# Reading an antibody interface on a hemerythrin-like protein

The starting design is an antibody Fv set against a helix and adjoining loop of a bacterial hemerythrin-like domain-containing protein. All structures and binding effects here are computed, not measured.

Target: MLIQQQDVQQVANAMMNMLHEDEMEVINNFYDAVKAKDVDKVDELFPEFLAEIETHFKTEEDMMEQSAYSDMQMHKSDHDLIRKKLEKFHKRWEVLKGPKELQGFLEKDFKKWYTQHITKWDAQTAPNIG

Starting design: VH: EVQLVESGGGLIQPGGSLRLSCAASGLIFDIYLSSWVRQAPGKGLEWVSVIRYNGTTNYADSVKGRFTISRDNSKNTLYLQMNSLRAEDTAVYYCARHDEDSDSWGQGTLVTVSS VL: DIQMTQSPSSLSASVGDRVTITCQASQDTYGLLNWYQQKPGKAPKLLIYDASKLQTGVPSRFSGSGSGTDFTFTISSLQPEDIATYYCQQMGKKSWTFGQGTRLEIK

Predicted starting complex, target first:
């Protein structure tokens, strides 16, 4: 299991907390397939993982836009940073089917980014939107 | 340590067929990429085909429809079936296995397509 | 598919010289770019993978740099045993492509 409940800070917005809870299962299922080196299952789950993350980002970006949140651009730029990394690793997966590289990314980069993103950006944004 | 040995090369007339084999010894590489690369005499390297762990394949445009890559994991052997051979297919054919951070190459087998 | 332009096609240098070879891809490679050395009569040998990562057992005088579409291969101090042809190679989903090669000779 990559992300555990205690790794994710509750924020002052119920919709954001729901997004975080919903995507933890998707993230952990994807990670479990990668750790098991189950290439076929990773192929199956990769689109679901990407779609869940995009749903999270798009929902938050829409809420910030509707609320005219003053720091929306900075929060979105953190989303865009990981969008680029996910695109890179997805393109590389399509070529390599390399579970070792993908496991390293999830354990060392994605988990750290995810928990820090919630603590820094989502926590700061949550009381100011919708 | 992985060793790769190609075989099945030789002289063939245009329009003919050959099957190349690549036997692997050492570690089984059923979760990695396997490829064929060729080199015409005095020319550079040209990728021919790849087969992935899940059996999906891709081919260079110059060989699509004529060549088929396959493998038999129980025999640790990679194959290249070459049909409708042309003079421009004359080359040394290398097999290779690609890990995430390394690769292994065979010594090559010469295919000559000539009347 | 992706075209690879490698320069120069040939190069002469003296022992101890810094040698630089460039490779340009027509599209983003996502870091999937390798450098190979091929000596006469031998199979290619991987030197650099993922644009910049040195293969185990390869001398530290070899290096790679670059990202996106523009890549550089460097030999910091040329040795007599480095006489060979060098190739860049990109790995794509639908096709893999080698550069045209650079024949390196010792003066």
């Amino acid at each position: 299991m990559l992300i555990q409940q205690q790794d994710v800070q509750q924020v002052a917005n119920a919709m954001m907390n729901m997004l975080h809870e919903d995507e933890m299962e998707v993230i952990n299922n994807f990670y479990d397939a990668v750790k098991a080196k189950d290439v076929d299952k990773v192929d199956e789950l990769f689109p679901e993982f990407l779609a869940e993350i995009e749903t999270h980002f798009k929902t938050e970006e829409d809420m910030m836009e509707q609320s005219a949140y003053s720091d929306m651009q900075m929060h979105k730029s953190d989303h865009d940073l990981i969008r680029k990394k996910l695109e890179k690793f997805h393109k590389r997966w399509e070529v390599l089917k390399g579970p070792k590289e993908l496991q390293g990314f999830l354990e060392k980069d994605f988990k750290k980014w995810y928990t820090q993103h919630i603590t820094k950006w989502d926590a700061q944004t949550a009381p100011n939107i919708g | 340590e992985v060793q790769l040995v190609e075989s099945g090369g030789g002289l063939i007339q245009p329009g003919g067929s050959l099957r190349l084999s690549c036997a692997a010894s050492g570690l089984i590489f059923d979760i990695y990429l396997s490829s064929w690369v060729r080199q015409a005499p005095g020319k550079g390297l040209e990728w021919v085909s790849v087969i992935r762990y899940n059996g999906t394949t891709n081919y260079a445009d110059s060989v699509k429809g004529r060549f088929t890559i396959s493998r038999d994991n129980s025999k640790n052997t990679l194959y290249l079936q070459m049909n409708s051979l042309r003079a421009e297919d004359t080359a040394v054919y290398y097999c290779a296995r690609h890990d995430e951070d390394s690769d292994s190459w065979g010594q090559g087998t010469l295919v000559t397509v000539s009347s | 598919d992706i075209q690879m332009t490698q320069s120069p096609s040939s190069l002469s240098a003296s022992v101890g010289d810094r040698v630089t070879i460039t490779c340009q891809a027509s599209q983003d490679t996502y870091g999937l770019l390798n450098w190979y050395q091929q000596k006469p009569g031998k199979a290619p040998k991987l030197l650099i993978y993922d644009a910049s990562k040195l293969q185990t057992g390869v001398p530290s005088r070899f290096s790679g740099s670059g990202s996106g579409t523009d890549f550089t291969f460097t030999i910091s101090s040329l040795q007599p045993e480095d006489i060979a042809t060098y190739y860049c190679q990109q790995m794509g989903k639908k096709s893999w492509t080698f550069g045209q090669g650079t024949r390196l000779e010792i003066k």

Numbering is sequential along each chain. HC and LC mark the antibody's heavy and light chains; unmarked contact partners belong to the target.

LC Tyr30 lies against Lys88 and Lys91, and LC Leu32 against Arg92, Val95 and Leu96. LC Asp50 and LC Lys93 form salt bridges with Arg92 and Glu94, respectively. HC Leu33 touches Leu96, while HC Glu100 hydrogen-bonds to the backbone of Lys100 and Glu101. This design is the current lead until a variant outperforms it.

## Variant 1

Q: What's the verdict on HC Leu33Pro/Asp99Ser?

A: Unfavourable, with weaker predicted binding. In CDR-H1, leucine rests on Leu96, whereas proline only grazes Val95 and Leu96. Position 99 has no lasting contact either way, so reduced packing is a plausible cause.

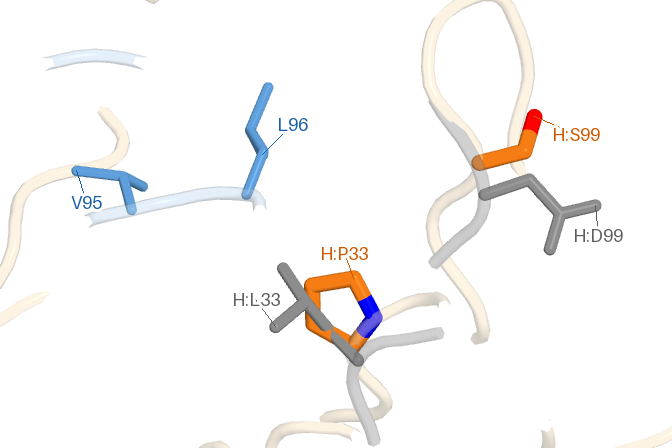
HC Leu33Pro/Asp99Ser near Val95 and Leu96, with old side chains gray, new ones orange and target residues blue. The close-ups each come from a single predicted structure, whose polar contacts are dashed; the text counts only contacts that most of the models share.

## Variant 2

Q: What does HC Ile31Val/Asp99Ser do to the strength of the complex?

A: Nothing notable is predicted. Neither position holds the target before or after, which may explain the tolerance.

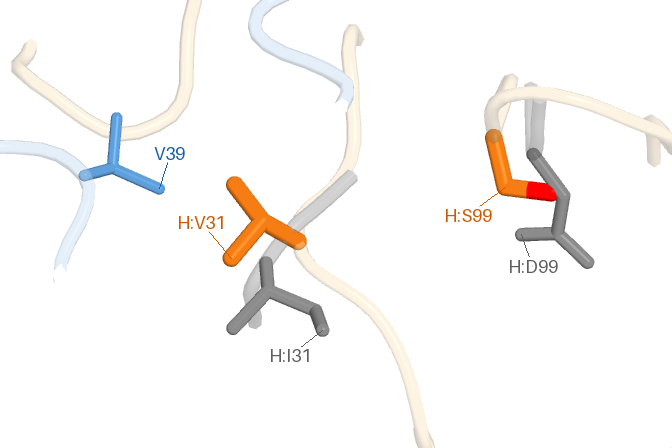
HC Ile31Val/Asp99Ser, with Val39 shown.

## Variant 3

Q: In short, what is the expected effect of HC Asp101Asn with LC Tyr30Gly/Leu32Ala?

A: Greatly diminished binding is expected, and no reliable pose emerges. HC Asp101 only brushed Lys100, but the CDR-L1 changes remove two large side chains that covered the helix, probably the greater loss.

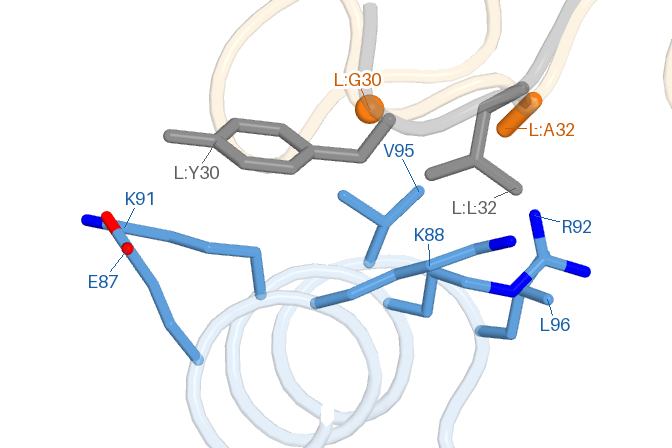
LC Tyr30Gly/Leu32Ala laid onto the earlier pose, beside Lys88, Lys91, Arg92, Val95 and Leu96.

## Variant 4

Q: Relative to the current lead, would HC Arg52Phe with LC Lys93Leu raise or lower binding?

A: Raise it, by prediction, making this the current lead. In CDR-H2, arginine lay against the like-charged Lys97; phenylalanine meets Val95 instead. In CDR-L3, leucine gives up the Glu94 salt bridge but touches both Glu94 and Val95. LC Gly31 also gains a backbone hydrogen bond to Arg92. Nonpolar cover for Val95 seems useful, though neither change is isolated.

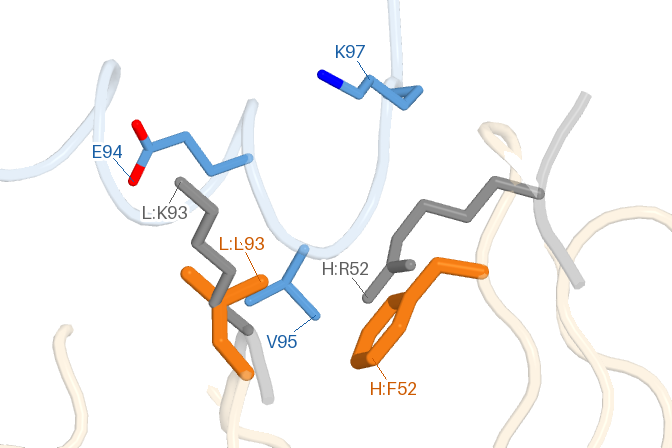
HC Arg52Phe and LC Lys93Leu around Glu94, Val95 and Lys97.

## Variant 5

Q: What's the verdict on HC Asp99Ser with LC Met91Leu?

A: Favourable: predicted binding improves, and this becomes the current lead. HC Ser99 stays clear of the target, and LC Leu91 skims Val95 where methionine skimmed Val95 and Leu96. Elsewhere, HC Ile31 gains Val39 and Pro99, while HC Tyr53 loses Lys97. Any benefit appears indirect.

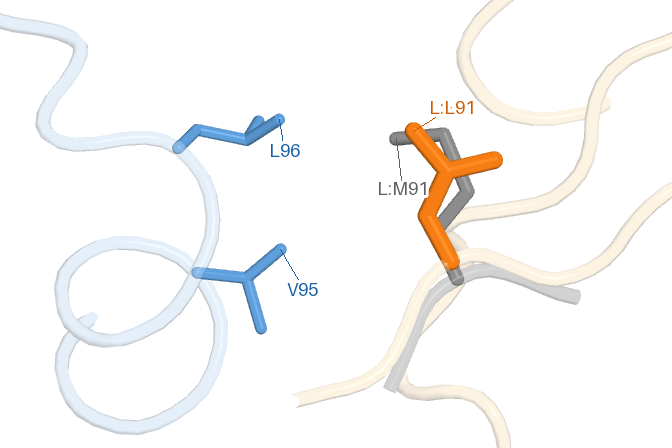
LC Met91Leu beside Val95 and Leu96.

## Variant 6

Q: What does LC Leu32Ala/Asp50Tyr do to the strength of the complex?

A: It is predicted to weaken it. Alanine keeps Arg92 but loses Val95 and Leu96. In CDR-L2, tyrosine reaches Arg92, Leu96 and Glu101, removing a like-charge pairing with Glu101 but also the Arg92 salt bridge. The new packing apparently cannot repay those losses.

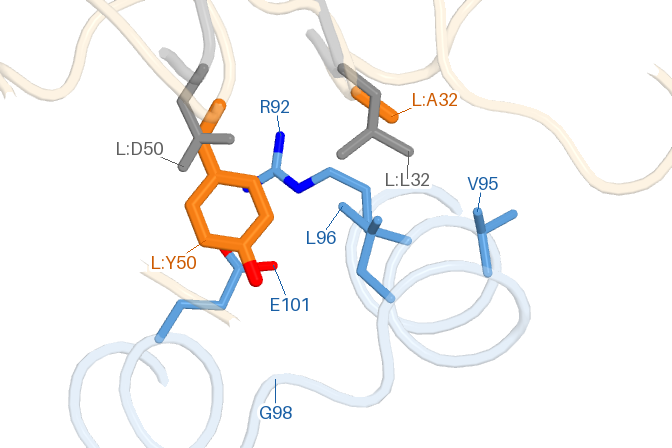
LC Leu32Ala/Asp50Tyr near Arg92, Val95, Leu96 and Glu101.

## Variant 7

Q: Briefly, what should we expect from HC Leu33Pro with LC Trp96Phe?

A: Essentially no effect on binding is expected. This time proline retains the Leu96 contact, and phenylalanine reaches Val95, which tryptophan did not steadily touch. Proline may be tolerable when that patch stays covered.

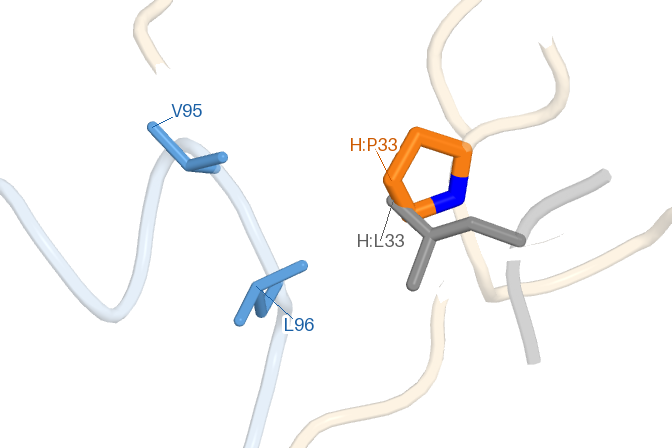
HC Leu33Pro beside Val95 and Leu96.

## Variant 8

Q: Would LC Gln55Tyr/Gly92Ser/Leu93Gly raise or lower binding against the current lead?

A: Lower it sharply, the prediction says. Position 55 stays out of contact. Position 92 trades a light touch on Val95 for a backbone hydrogen bond to Lys91, while glycine at 93 abandons Glu94 and Val95. HC Leu33 also loses Leu96. The responsible change is unclear.

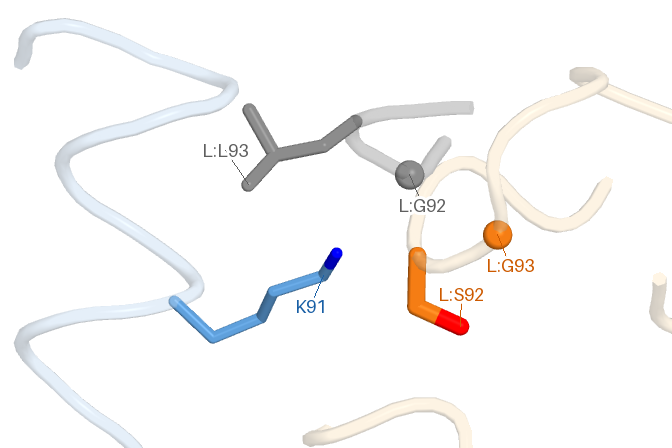
LC Gly92Ser/Leu93Gly near Lys91, with the old binder laid onto the new pose.

## Variant 9

Q: What's the verdict on LC Tyr30Glu/Gly31Trp/Leu32Asp?

A: Very unfavourable, with far weaker predicted binding and a shifted pose. Glutamate loses tyrosine's contacts, and aspartate merely grazes Arg92. Tryptophan takes over Arg92, Val95 and Leu96, apparently without compensating. Although this helix is rich in positive charge, acids seem poor substitutes for close packing.

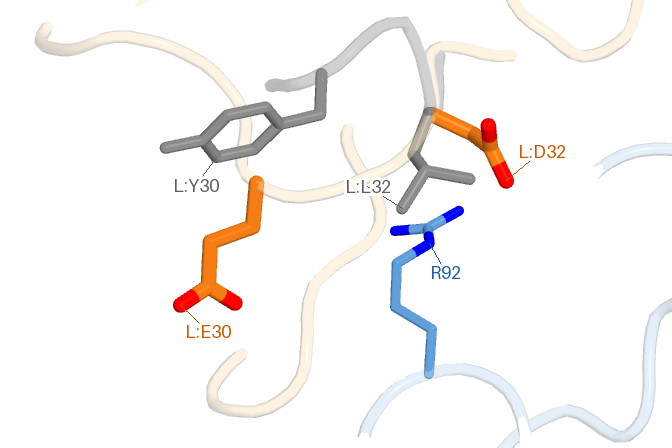
LC Tyr30Glu/Leu32Asp near Arg92, with the old binder laid onto the new pose.

## Variant 10

Q: What does LC Tyr30Lys/Gly31Phe do to the strength of the complex?

A: It weakens it greatly in the model. Lysine loses tyrosine's hold on Lys88, Lys91 and Arg92, only brushing the last. Phenylalanine reaches Lys91, but the heavy chain loses Val39 and Pro99. Positive charge plausibly suits this basic surface poorly.

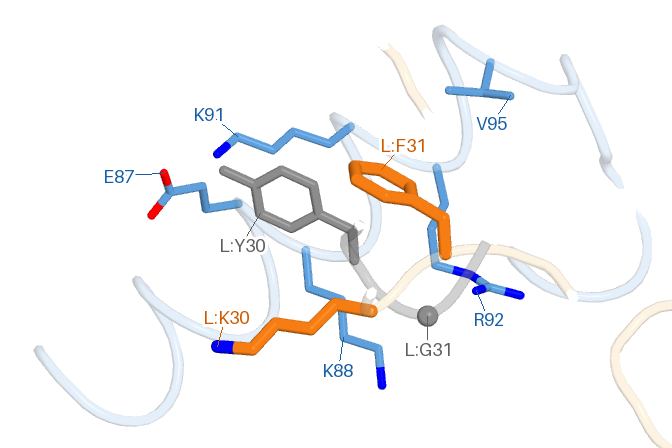
LC Tyr30Lys/Gly31Phe near Lys88, Lys91 and Arg92.

## Variant 11

Q: What is the expected effect of HC Ile31Val/Tyr32Asn/Ser102Gly?

A: Enhanced binding is expected, so this becomes the current lead. Valine gives up isoleucine's contacts with Val39, Lys97 and Pro99; the other two positions have none before or after. HC Tyr53 regains Lys97 and LC Tyr30 gains Glu87, although LC Lys53 nears the like-charged Arg92. The contacts do not clearly explain the gain.

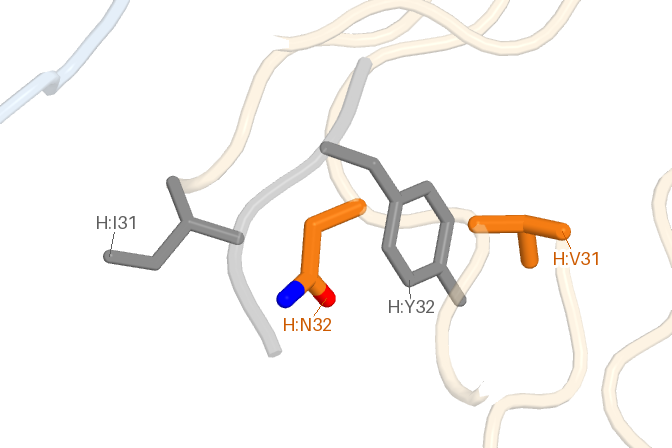
HC Ile31Val/Tyr32Asn, with the old binder laid onto the new pose and no target residue close enough to draw.

## Variant 12

Q: Relative to the current lead, would HC Ser34Met with LC Thr29Ile raise or lower binding?

A: Lower it, according to the prediction. Neither position engages the target before or after, so contacts offer no explanation. Larger side chains might disturb the neighbouring loops.

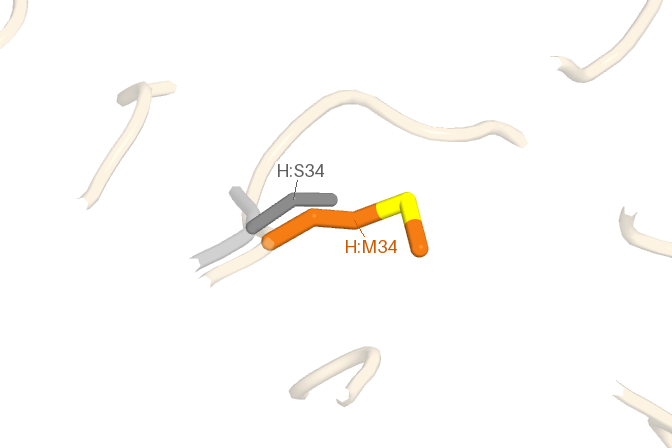
HC Ser34Met, with no target residue close enough to draw.

## Variant 13

Q: What's the verdict on HC Phe29Ser/Gly55Asp?

A: Unfavourable: predicted binding falls. Both positions remain off the target, while HC Tyr53 gains a hydrogen bond to Asp40 and HC Glu100 gains Pro99. These contacts leave the decline unexplained.

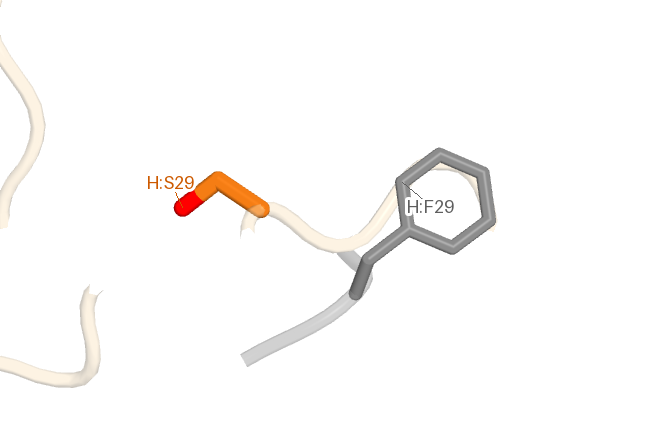
HC Phe29Ser, with the old binder laid onto the new pose and no target residue close enough to draw.

## Variant 14

Q: What does LC Gly92Ser/Leu93Gly do to the strength of the complex?

A: Little, by prediction. Position 92 still skims Val95. Glycine at 93 loses Glu94 and Val95, and HC Phe52 loses Val95, but HC Leu33 picks up Val95 and HC Glu100 reaches Leu96, perhaps compensating. Variant 8 also carried LC Gln55Tyr, but on a different lead, so its drop cannot be pinned on that change.

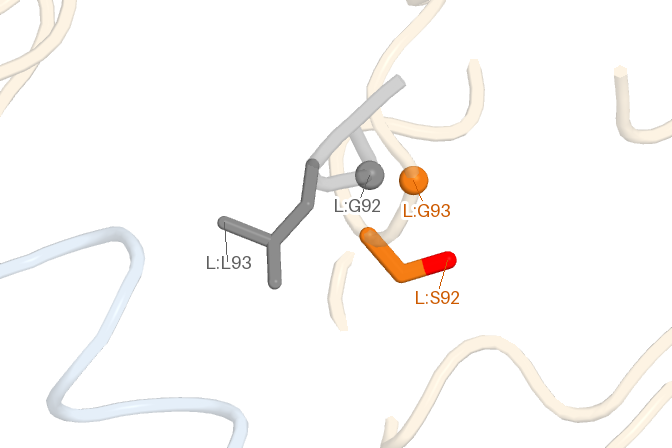
LC Gly92Ser/Leu93Gly, with the old binder laid onto the new pose and no target residue close enough to draw.

## Variant 15

Q: In short, what should we expect from HC Phe29Ser/Asn54Lys with LC Gly92Ser?

A: Binding is expected to stay about level. Lysine forms salt bridges with Asp40 and Asp43, where asparagine had no lasting contact; the serines alter little locally. Exposed salt bridges may be worth little, or another change may offset them.

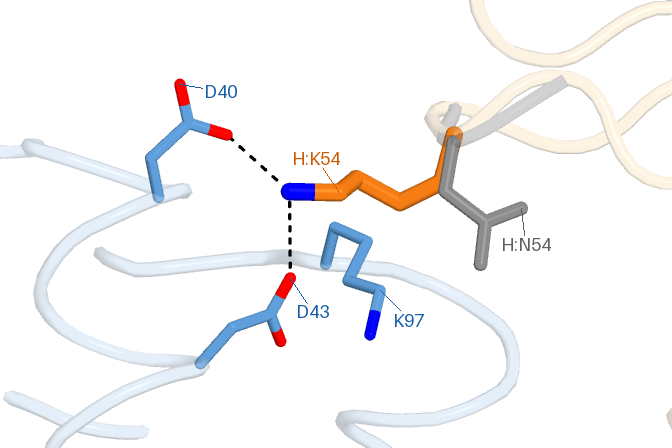
HC Asn54Lys near Asp40, Asp43 and Lys97.

## Variant 16

Q: Would LC Tyr30Phe/Leu32Thr raise or lower binding against the current lead?

A: Lower it greatly, in the prediction. Phenylalanine keeps packing against Glu87 and Lys91 but loses Lys88 and the hydrogen bonds to Glu87 and Arg92. Threonine keeps only Arg92, losing Val95 and Leu96. Both tyrosine's hydroxyl and leucine's nonpolar reach may matter.

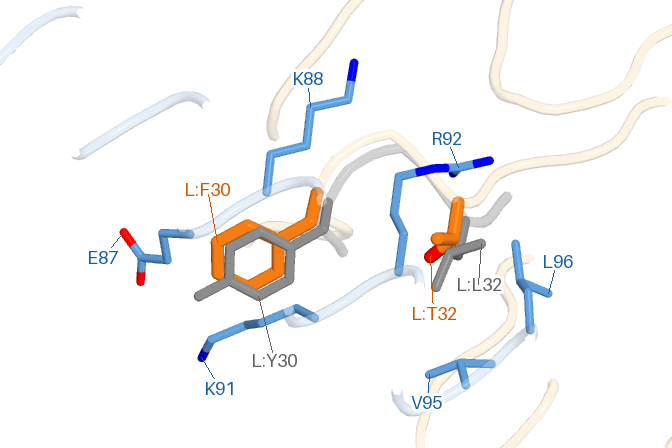
LC Tyr30Phe/Leu32Thr near Glu87, Lys88, Lys91, Arg92, Val95 and Leu96.

## Variant 17

Q: What's the verdict on HC Leu33Trp with LC Lys53Arg/Gly92Val?

A: Very unfavourable, with much weaker predicted binding. Tryptophan only grazes Val95 and Leu96, where leucine sat against Leu96. Arginine leaves the like-charged Arg92, and valine loses glycine's faint Val95 contact. Extra bulk may fit poorly here, though no change is isolated.

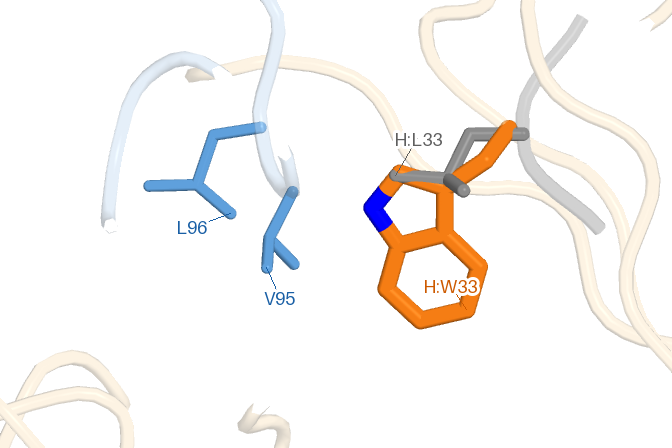
HC Leu33Trp beside Val95 and Leu96.

## What this target wants

The best design is variant 11, predicted to bind far better than the start, with a confidently modelled interface. It carries HC Ile31Val/Tyr32Asn/Arg52Phe/Asp99Ser/Ser102Gly and LC Met91Leu/Lys93Leu.

Final design: VH: EVQLVESGGGLIQPGGSLRLSCAASGLIFDVNLSSWVRQAPGKGLEWVSVIFYNGTTNYADSVKGRFTISRDNSKNTLYLQMNSLRAEDTAVYYCARHSEDGDSWGQGTLVTVSS VL: DIQMTQSPSSLSASVGDRVTITCQASQDTYGLLNWYQQKPGKAPKLLIYDASKLQTGVPSRFSGSGSGTDFTFTISSLQPEDIATYYCQQLGLKSWTFGQGTRLEIK

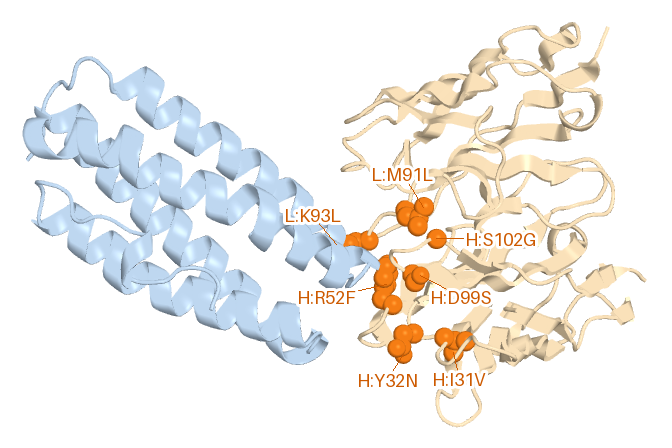
The final complex, with the target pale blue, the binder pale orange and changed side chains as orange spheres.

The predictions favour keeping LC Tyr30, whose ring and hydroxyl engage the helix from Glu87 to Lys91, and LC Leu32, which spans Arg92, Val95 and Leu96. Every variant replacing either fared worse, though always alongside other changes.

They also favour nonpolar cover over Val95 and Leu96, supplied by HC Leu33, HC Phe52 and, more dispensably, LC Leu93. Around that patch, HC Tyr53 rests on Val39 and Lys97, and acidic side chains make the polar links: LC Asp50 to Arg92, HC Asp101 to Lys100, and HC Glu100 to the backbone of Lys100 and Glu101.

They argue against small or charged replacements at LC 30 and 32, and suggest caution with bulk at LC 31 or HC 33. An added salt bridge does not guarantee a predicted gain, and changes away from the interface are not necessarily harmless.